Nanobody design against a Lentisphaerota DUF3846 protein

The target was a DUF3846 domain-containing protein from Lentisphaerota, and the sequence used may represent one domain of it.

Target sequence: MRGIKINPADRTITEVDVPNPNKSLQGLYDLIGCDLVQLVELDRGIILCCDEEGKLKPVTGAFTFFGNEELVIAGNAVILGGDASRFGKLHENIASFDMIVQWVAPEDVPEPKITLIPLAEERI

Starting nanobody (VHH): QVQLQESGGGLVQAGGSLRLSCAASGSVFKIYFTDWDRQAPGKQRELVATISDEDIIEYADSVKGRFTISRDNAKNTVYLQMNSLKPEDTAVYYCNAAILNRGGRLRQYWGQGTQVTVSS

Here is the predicted structure of the unmutated complex.
């Protein structure tokens, strides 16, 4: 399905064909370079897929949207359409993302936050 | 946390049947797909059957017509009905599933495996 790959090490945003994530995660793993994917809903029908552990690895590049310092993504990411229940192809033009993505140097990436989650809540 | 639990393995004579279960528990928001794999001694792990959340089903050629995968969404459980079992079906059977938790974390989870032994 059509998606967009953000590669902050190269500072590129490209269209990609993502092997259907509703049937296999291997396409996301290969494009992002991870085995634990974090989903973030950027807007209705726009899903960011990124490395949940990206800040725990050597950071070669990072980015944010609209300069949002509270959402800094380290490493490669993929944007798809649909929602968390079911991935779909991305309809938005790549130029819309060119306008809102801001590159972050590796040395400017915030430290990962450690959140204590009570065992009684359903969270991994 | 998310866990997968296999059950239903055992010893059976050739021509017999077994039903394997794979139950998901914990902080499950969505299961995109569930696979049954198997690994015989000295062999590579192989895909046996897969089922998606829209009931798109695929089988390995070696089990088509003999094995049936199904899903019970109310129980977050996937079944593998294995009929007309052959000694070649002897393996450890693993379920794995692509699960999204409530925190937005998506990965594949594996069970510990269940032994299936088919005697001649």
């Amino acid at each position: 399905m059509r998606g967009i790959k953000i590669n902050p090490a190269d500072r590129t945003i490209t269209e990609v064909d993502v092997p259907n994530p509703n049937k296999s995660l291997q396409g996301l793993y290969d494009l992002i370079g991870c085995d634990l994917v974090q989903l973030v809903e950027l807007d209705r029908g726009i899903i960011l897929c990124c490395d949940e552990e990206g800040k725990l690895k050597p950071v070669t590049g990072a980015f944010t949207f609209f300069g949002n310092e509270e959402l800094v993504i380290a490493g490669n990411a993929v944007i798809l359409g649909g929602d968390a229940s079911r991935f779909g192809k991305l309809h938005e033009n790549i130029a819309s993302f060119d306008m809102i993505v801001q590159w972050v140097a590796p040395e400017d990436v915030p430290e990962p936050k450690i959140t204590l989650i009570p065992l009684a809540e359903e969270r991994i | 946390q998310v866990q997968l639990q296999e059950s239903g393995g055992g010893l059976v004579q050739a021509g017999g049947s077994l039903r394997l279960s794979c139950a998901a528990s914990g902080s499950v928001f969505k299961i995109y797909f569930t696979d049954w794999d198997r690994q015989a001694p000295g062999k590579q792990r192989e895909l046996v059957a897969t089922i998606s959340d829209e009931d798109i089903i695929e089988y390995a050629d070696s089990v088509k017509g003999r094995f049936t995968i199904s899903r019970d969404n109310a129980k977050n459980t996937v079944y593998l009905q294995m009929n007309s079992l052959k000694p070649e079906d002897t393996a450890v059977y693993y379920c794995n599933a692509a699960i999204l938790n409530r925190g937005g974390r998506l990965r594949q989870y594996w069970g510990q495996g269940t032994q299936v032994t088919v005697s001649s």

The site on the target took in the P21–S24 loop, helix residues L25 and Y29, the V37–L39 strand and the D35 and L36 just before it, E52, and the A84–F87 loop. The nanobody's CDR1 lay against both loops, CDR2 reached target K23 and R86, and CDR3 ran along the strand. Numbering is sequential along each chain and follows no antibody scheme.

All structures and binding outcomes here were computed, and none was measured experimentally. Each variant was made by replacing binder residues in the best design up to that point, called the parent sequence, and was compared with it.

Variant 1. F33N+L106F was predicted to bind much less strongly than the parent sequence. In the parent, binder F33 in CDR1 lay across target N22, K23, S24 and L25. Binder L106 in CDR3 sat against target L25 and F87, with its backbone hydrogen-bonded to that of V37. The variant could not be placed reliably on the target. Asparagine removed a broad nonpolar surface and phenylalanine may have crowded the space around position 106, but their effects could not be separated.

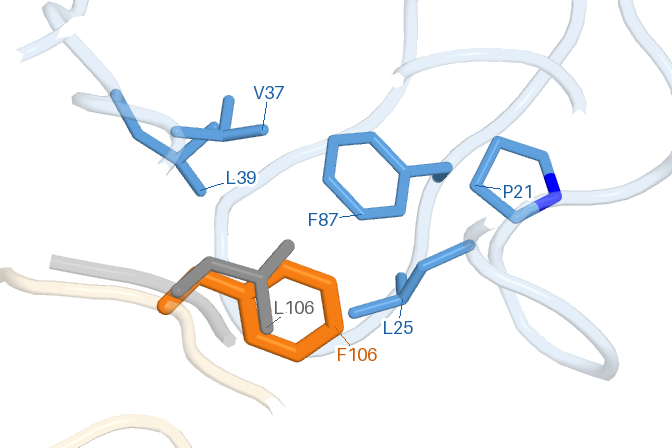
L106F near target L25, V37 and F87, with the variant laid onto the earlier design's pose; the old side chain is gray, the new one orange and target residues blue. Here and below, any dashes link polar atoms that lie close in one sampled model; the text counts only contacts that most of the models share.

Variant 2. S27Y+L106G greatly weakened predicted affinity, and the binding position became uncertain. Binder S27 in CDR1 had made no steady contact with the target. Glycine at 106 removed the side chain that met target L25 and F87 and added flexibility where the backbone paired with V37. This was the likelier cause, although an effect of the tyrosine was not excluded.

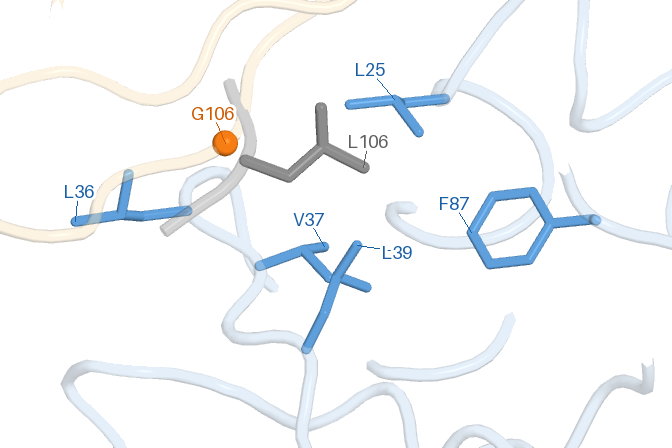
L106G with target L25, V37, L39 and F87.

Variant 3. With A98K, predicted affinity was sharply diminished versus the parent sequence. The small methyl group of binder A98, in CDR3, had touched target L25, and with lysine no dependable complex emerged. A long, charged side chain was probably hard to accommodate against this hydrophobic helix residue.

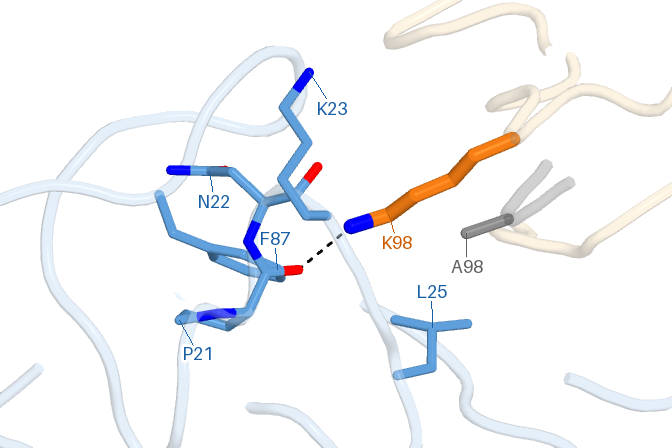
A98K with target N22, K23, L25 and F87.

Variant 4. Versus the parent sequence, Y32F was probably the weaker binder in the prediction. Binder Y32 in CDR1 had contacted target N22 and F87 and hydrogen-bonded to the backbone of A84. Phenylalanine kept F87 and picked up S85, but lost both N22 and the hydrogen bond. Elsewhere, binder I56 left target K23, and binder E58 formed a salt bridge with that lysine. Since only a hydroxyl was removed, the result suggested that this group helped anchor the ring to the target loop.

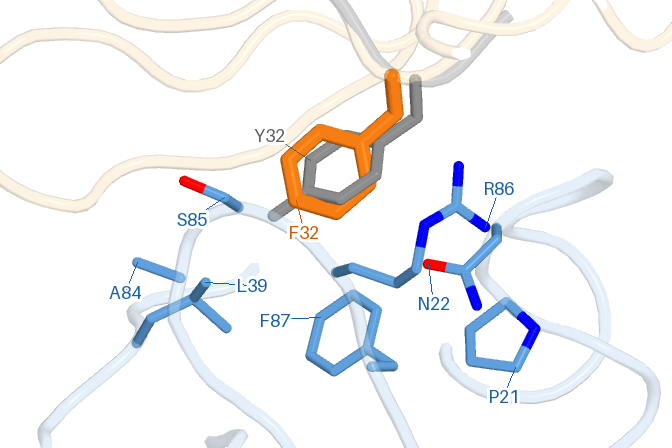
Y32F with target N22, A84, S85 and F87.

Variant 5. The modelled interface after L106A was plausibly far less stable, and the nanobody had no well-defined position on the target. Alanine could in principle still make the backbone hydrogen bond to target V37, but was too short to stand in for leucine against L25 and F87. This single replacement pointed to the leucine side chain itself as an important hydrophobic anchor.

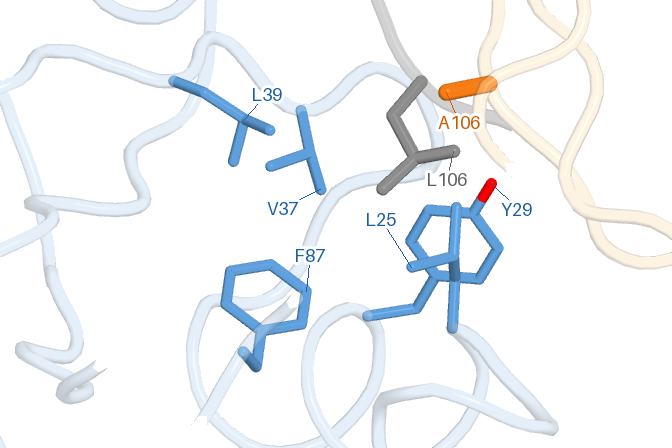
L106A with target L25, V37, L39 and F87.

Variant 6. The K30H variant was expected to bind more strongly. Binder K30 in CDR1 had simply rested against target S85. Histidine kept that contact and added a hydrogen bond to the S85 backbone. Its shorter, more rigid side chain may have held a polar group at a suitable distance more readily than flexible lysine did. K30H was carried forward into the parent sequence.

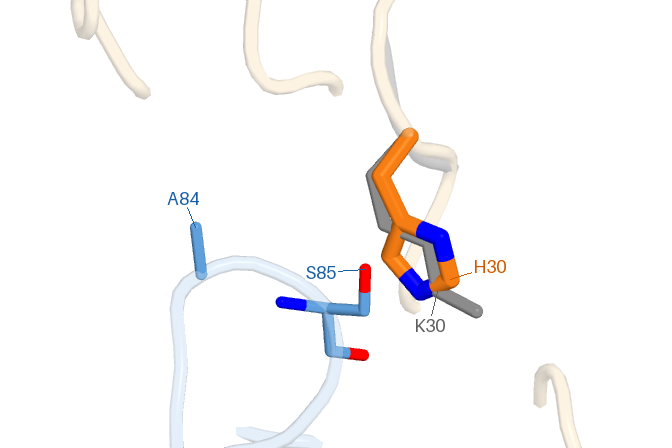
K30H with target A84 and S85.

Variant 7. Y32W+A98Q was predicted to bind far less strongly than the parent sequence, and its placement was unreliable. Tryptophan put a larger ring without a hydroxyl where binder Y32 had met target N22, F87 and the A84 backbone. Glutamine put a longer, polar side chain where binder A98 had touched target L25. Either could have been responsible, since each position had already responded poorly to a single replacement.

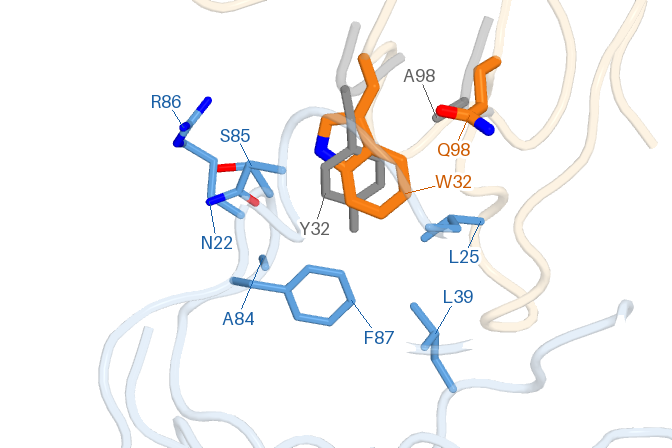
Y32W+A98Q with target N22, L25, A84 and F87.

Variant 8. E54R+L106F strongly reduced computed affinity, leaving no trustworthy model of the complex. Binder E54 in CDR2 had lain against target R86 and formed a salt bridge with it, so arginine would have faced a like charge. Phenylalanine again displaced the leucine that fitted against target L25 and F87. Charge repulsion and crowding were both plausible, and neither replacement was tested alone.

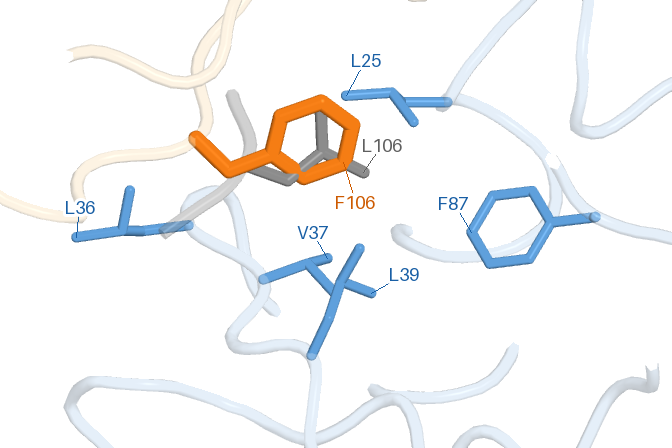
L106F with target L25, V37, L39 and F87.

Variant 9. With L106D+R107L, predicted affinity fell far below that of the parent sequence, and no binding arrangement was well supported. Aspartate at binder 106 would have brought a charge against nonpolar target L25 and F87, where shedding its water would be costly. Binder R107 had contacted target L36, which leucine might reasonably also do. The aspartate was therefore the stronger suspect, though the pair did not establish this.

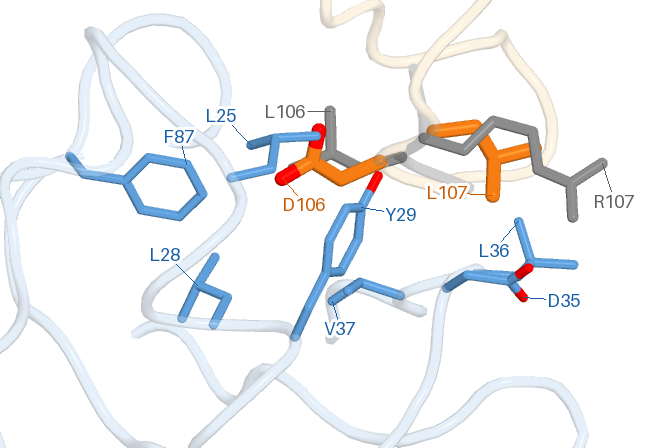
L106D+R107L with target L25, L36, V37 and F87, the variant laid onto the earlier design's pose.

Variant 10. Versus the parent sequence, R107H+Q108F was probably much the weaker binder, as modelled. In this parent, binder R107 lay against target L36, while binder Q108 touched target L25 and made a backbone hydrogen bond to Y29. The variant could not be positioned with confidence. Rigid rings may have fitted this stretch of CDR3 less well than the flexible side chains they replaced, but the contacts gave no firm explanation.

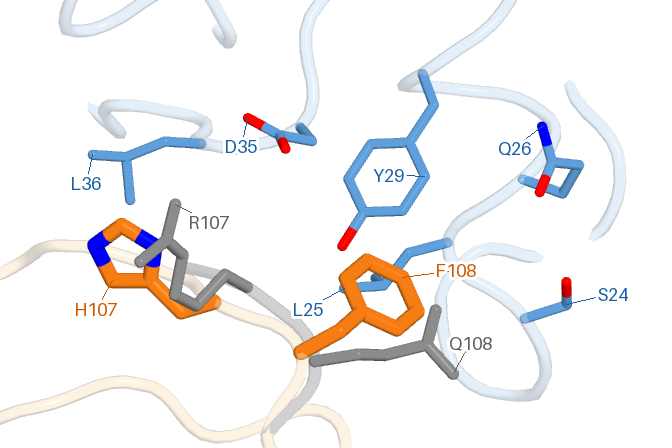
R107H+Q108F with target L25, Y29 and L36, the variant laid onto the earlier design's pose.

Variant 11. The predicted interface after F33L was plausibly much less stable, and the nanobody's position was again unresolved. Leucine preserved the hydrophobic character of binder 33, so that property alone appeared insufficient. The broad, flat phenylalanine ring probably covered target N22 through L25 in a way that a smaller, branched side chain could not.

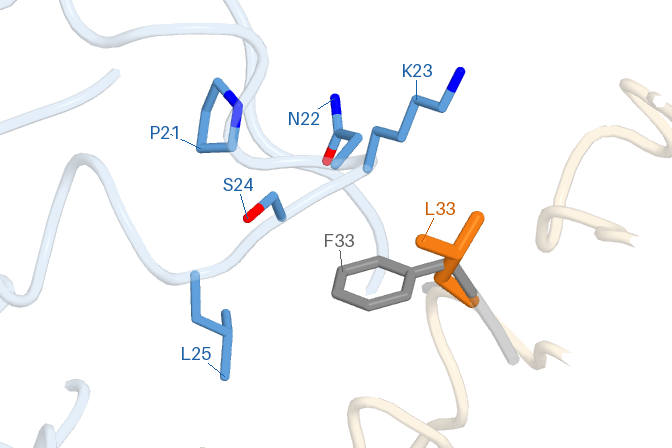
F33L with target N22, K23, S24 and L25.

Variant 12. The G104M+Q108E variant was predicted to bind more strongly. Binder G104 in CDR3 had used its backbone to hydrogen-bond to target Q38 and to the backbone of L39. Methionine preserved these bonds and added side-chain contact with L39. Binder E108 kept the glutamine's contact with target L25 and its backbone hydrogen bond to Y29. The added nonpolar packing was the visible difference, although a contribution from the new charge could not be ruled out. Both replacements joined K30H in the parent sequence.

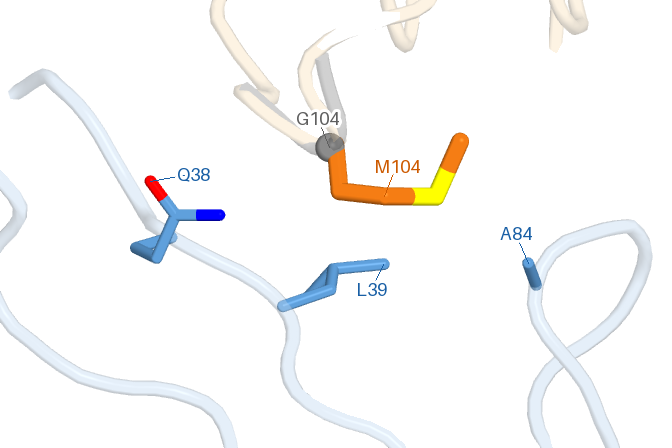
G104M with target Q38, L39 and A84.

Variant 13. H30Y+F33G greatly lowered predicted affinity. Tyrosine at binder 30 still touched target S85 but lost the histidine's hydrogen bond to its backbone. Glycine at 33 only grazed target N22, giving up K23, S24 and L25. New contacts of binder Q1 with target E122 and binder T50 with target K23 evidently did not compensate. Both replacements removed interactions that earlier single replacements had suggested were useful, so both may have contributed.

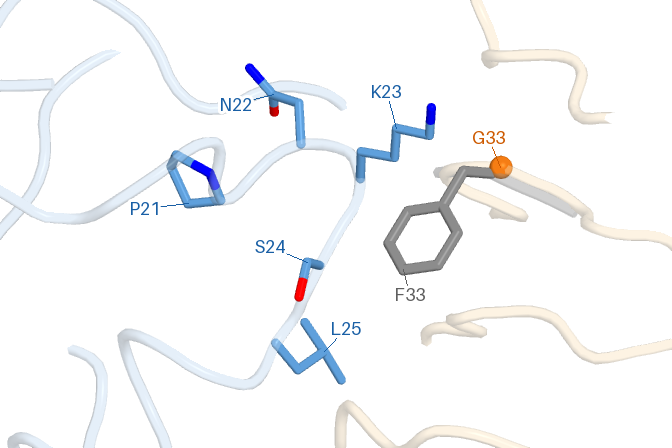
F33G with target N22, K23, S24 and L25.

Variant 14. With L100Y+R105S, expected affinity was severely diminished versus the parent sequence, and no reliable bound structure was obtained. In CDR3, binder L100 had nestled against target L39 and A84, and binder R105 had lain against target E52 in a salt bridge. Serine could not supply that charge pairing, and tyrosine may have been too bulky for the leucine's space. The share of each was unknown.

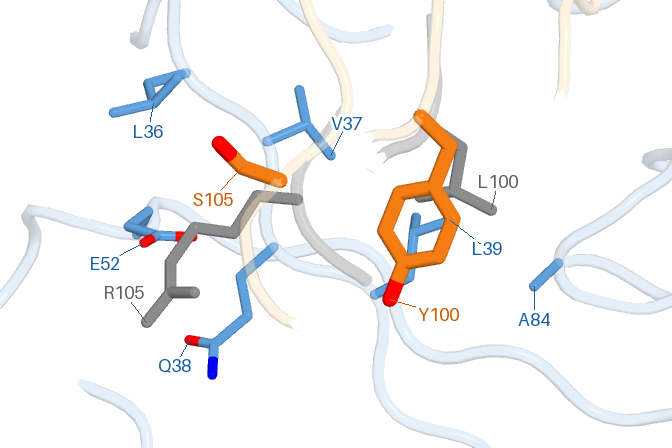
L100Y+R105S with target L39, E52 and A84.

Variant 15. Versus the parent sequence, S52T+I56D was probably the stronger binder by prediction. In CDR2, binder S52 had made no steady target contact, whereas threonine, with its extra methyl group, reached target K23. Binder I56 had already touched K23, and aspartate kept that contact while adding a salt bridge. The pair appeared to suit both parts of the lysine, its hydrocarbon stem and its charged tip, though neither replacement was assessed separately. Both were carried forward.

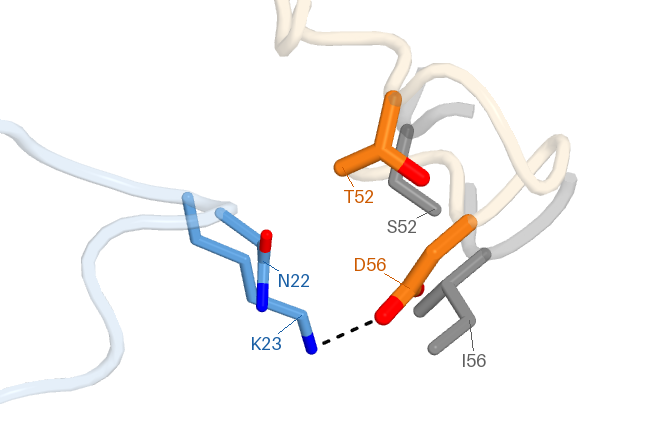
S52T+I56D with target N22 and K23.

Variant 16. The modelled interface after G103R+L106A was plausibly less stable. Binder G103 in CDR3 had made a backbone hydrogen bond to target Q38; arginine lost it and only brushed target E122 and I124. Alanine at 106 kept the backbone pairing with target V37 but lost L25 and F87. Binder F33 also lost target L25, and binder M104 lost its bond to Q38. Gains by binder Y32 at target A84 and S85, and by binder R105 at target L36, apparently did not offset these losses. The decline was milder than for L106A alone, but the parent sequence had changed too, so this could not be credited to the arginine.

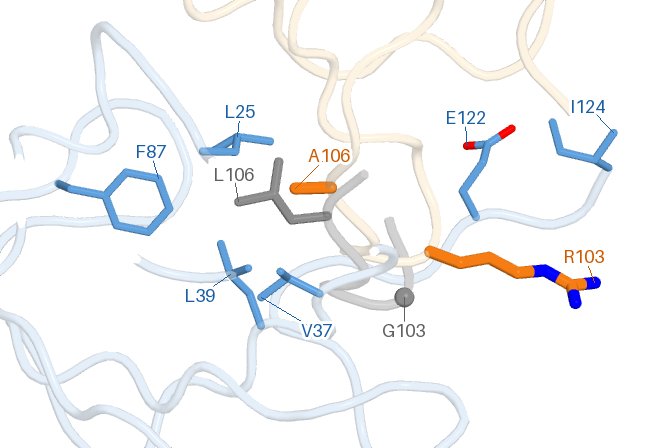
G103R+L106A with target L25, V37, F87, E122 and I124.

The best design overall was variant 15, which carried K30H+S52T+I56D+G104M+Q108E relative to the start. It was predicted to bind far better than the starting nanobody, and its interface was modelled with confidence.

Final sequence: QVQLQESGGGLVQAGGSLRLSCAASGSVFHIYFTDWDRQAPGKQRELVATITDEDDIEYADSVKGRFTISRDNAKNTVYLQMNSLKPEDTAVYYCNAAILNRGMRLREYWGQGTQVTVSS

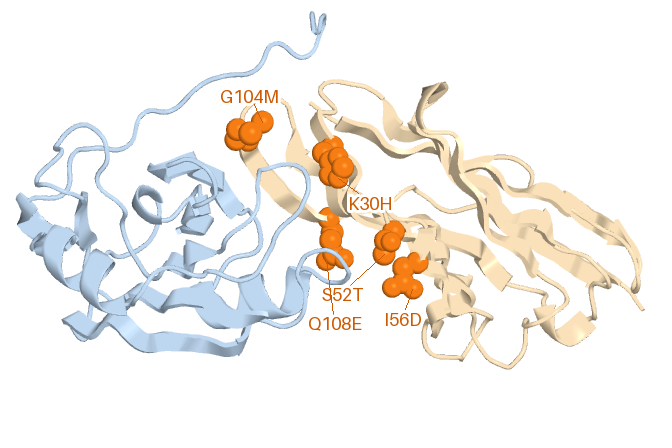
The whole final complex, with the target pale blue, the binder pale orange and the side chains that differ from the start as orange spheres.

For this target, the predictions favored a closely fitted hydrophobic core around target L25 and F87: leucine at binder 106, phenylalanine at 33, a small alanine at 98, and tyrosine at 32, which also hydrogen-bonded to the target A84 backbone. Along the target strand, they favored intact backbone hydrogen bonds from binder 103, 104 and 106, with glycine at 103 and with L100 and M104 covering target L39. Around this core, they favored histidine at binder 30 for the target S85 backbone and complementary charges: binder D56, alongside T52, for target K23; binder D53 and E54 for target R86; and binder R105 for target E52. Of these preferences, only those at 30, 32, 33, 98 and 106 rested on single replacements, and D53 was never varied.

The predictions argued against shrinking binder 33 or 106, putting long polar or charged side chains at 98, and removing the hydroxyl at 32. Less directly, because the replacements came in pairs, they also disfavored a charge at 106, aromatic rings at 100 and 106–108, and disruption of the salt bridges. The predicted gains all came from variants that kept the existing contacts and added a hydrogen bond, a nonpolar contact or a salt bridge beside them.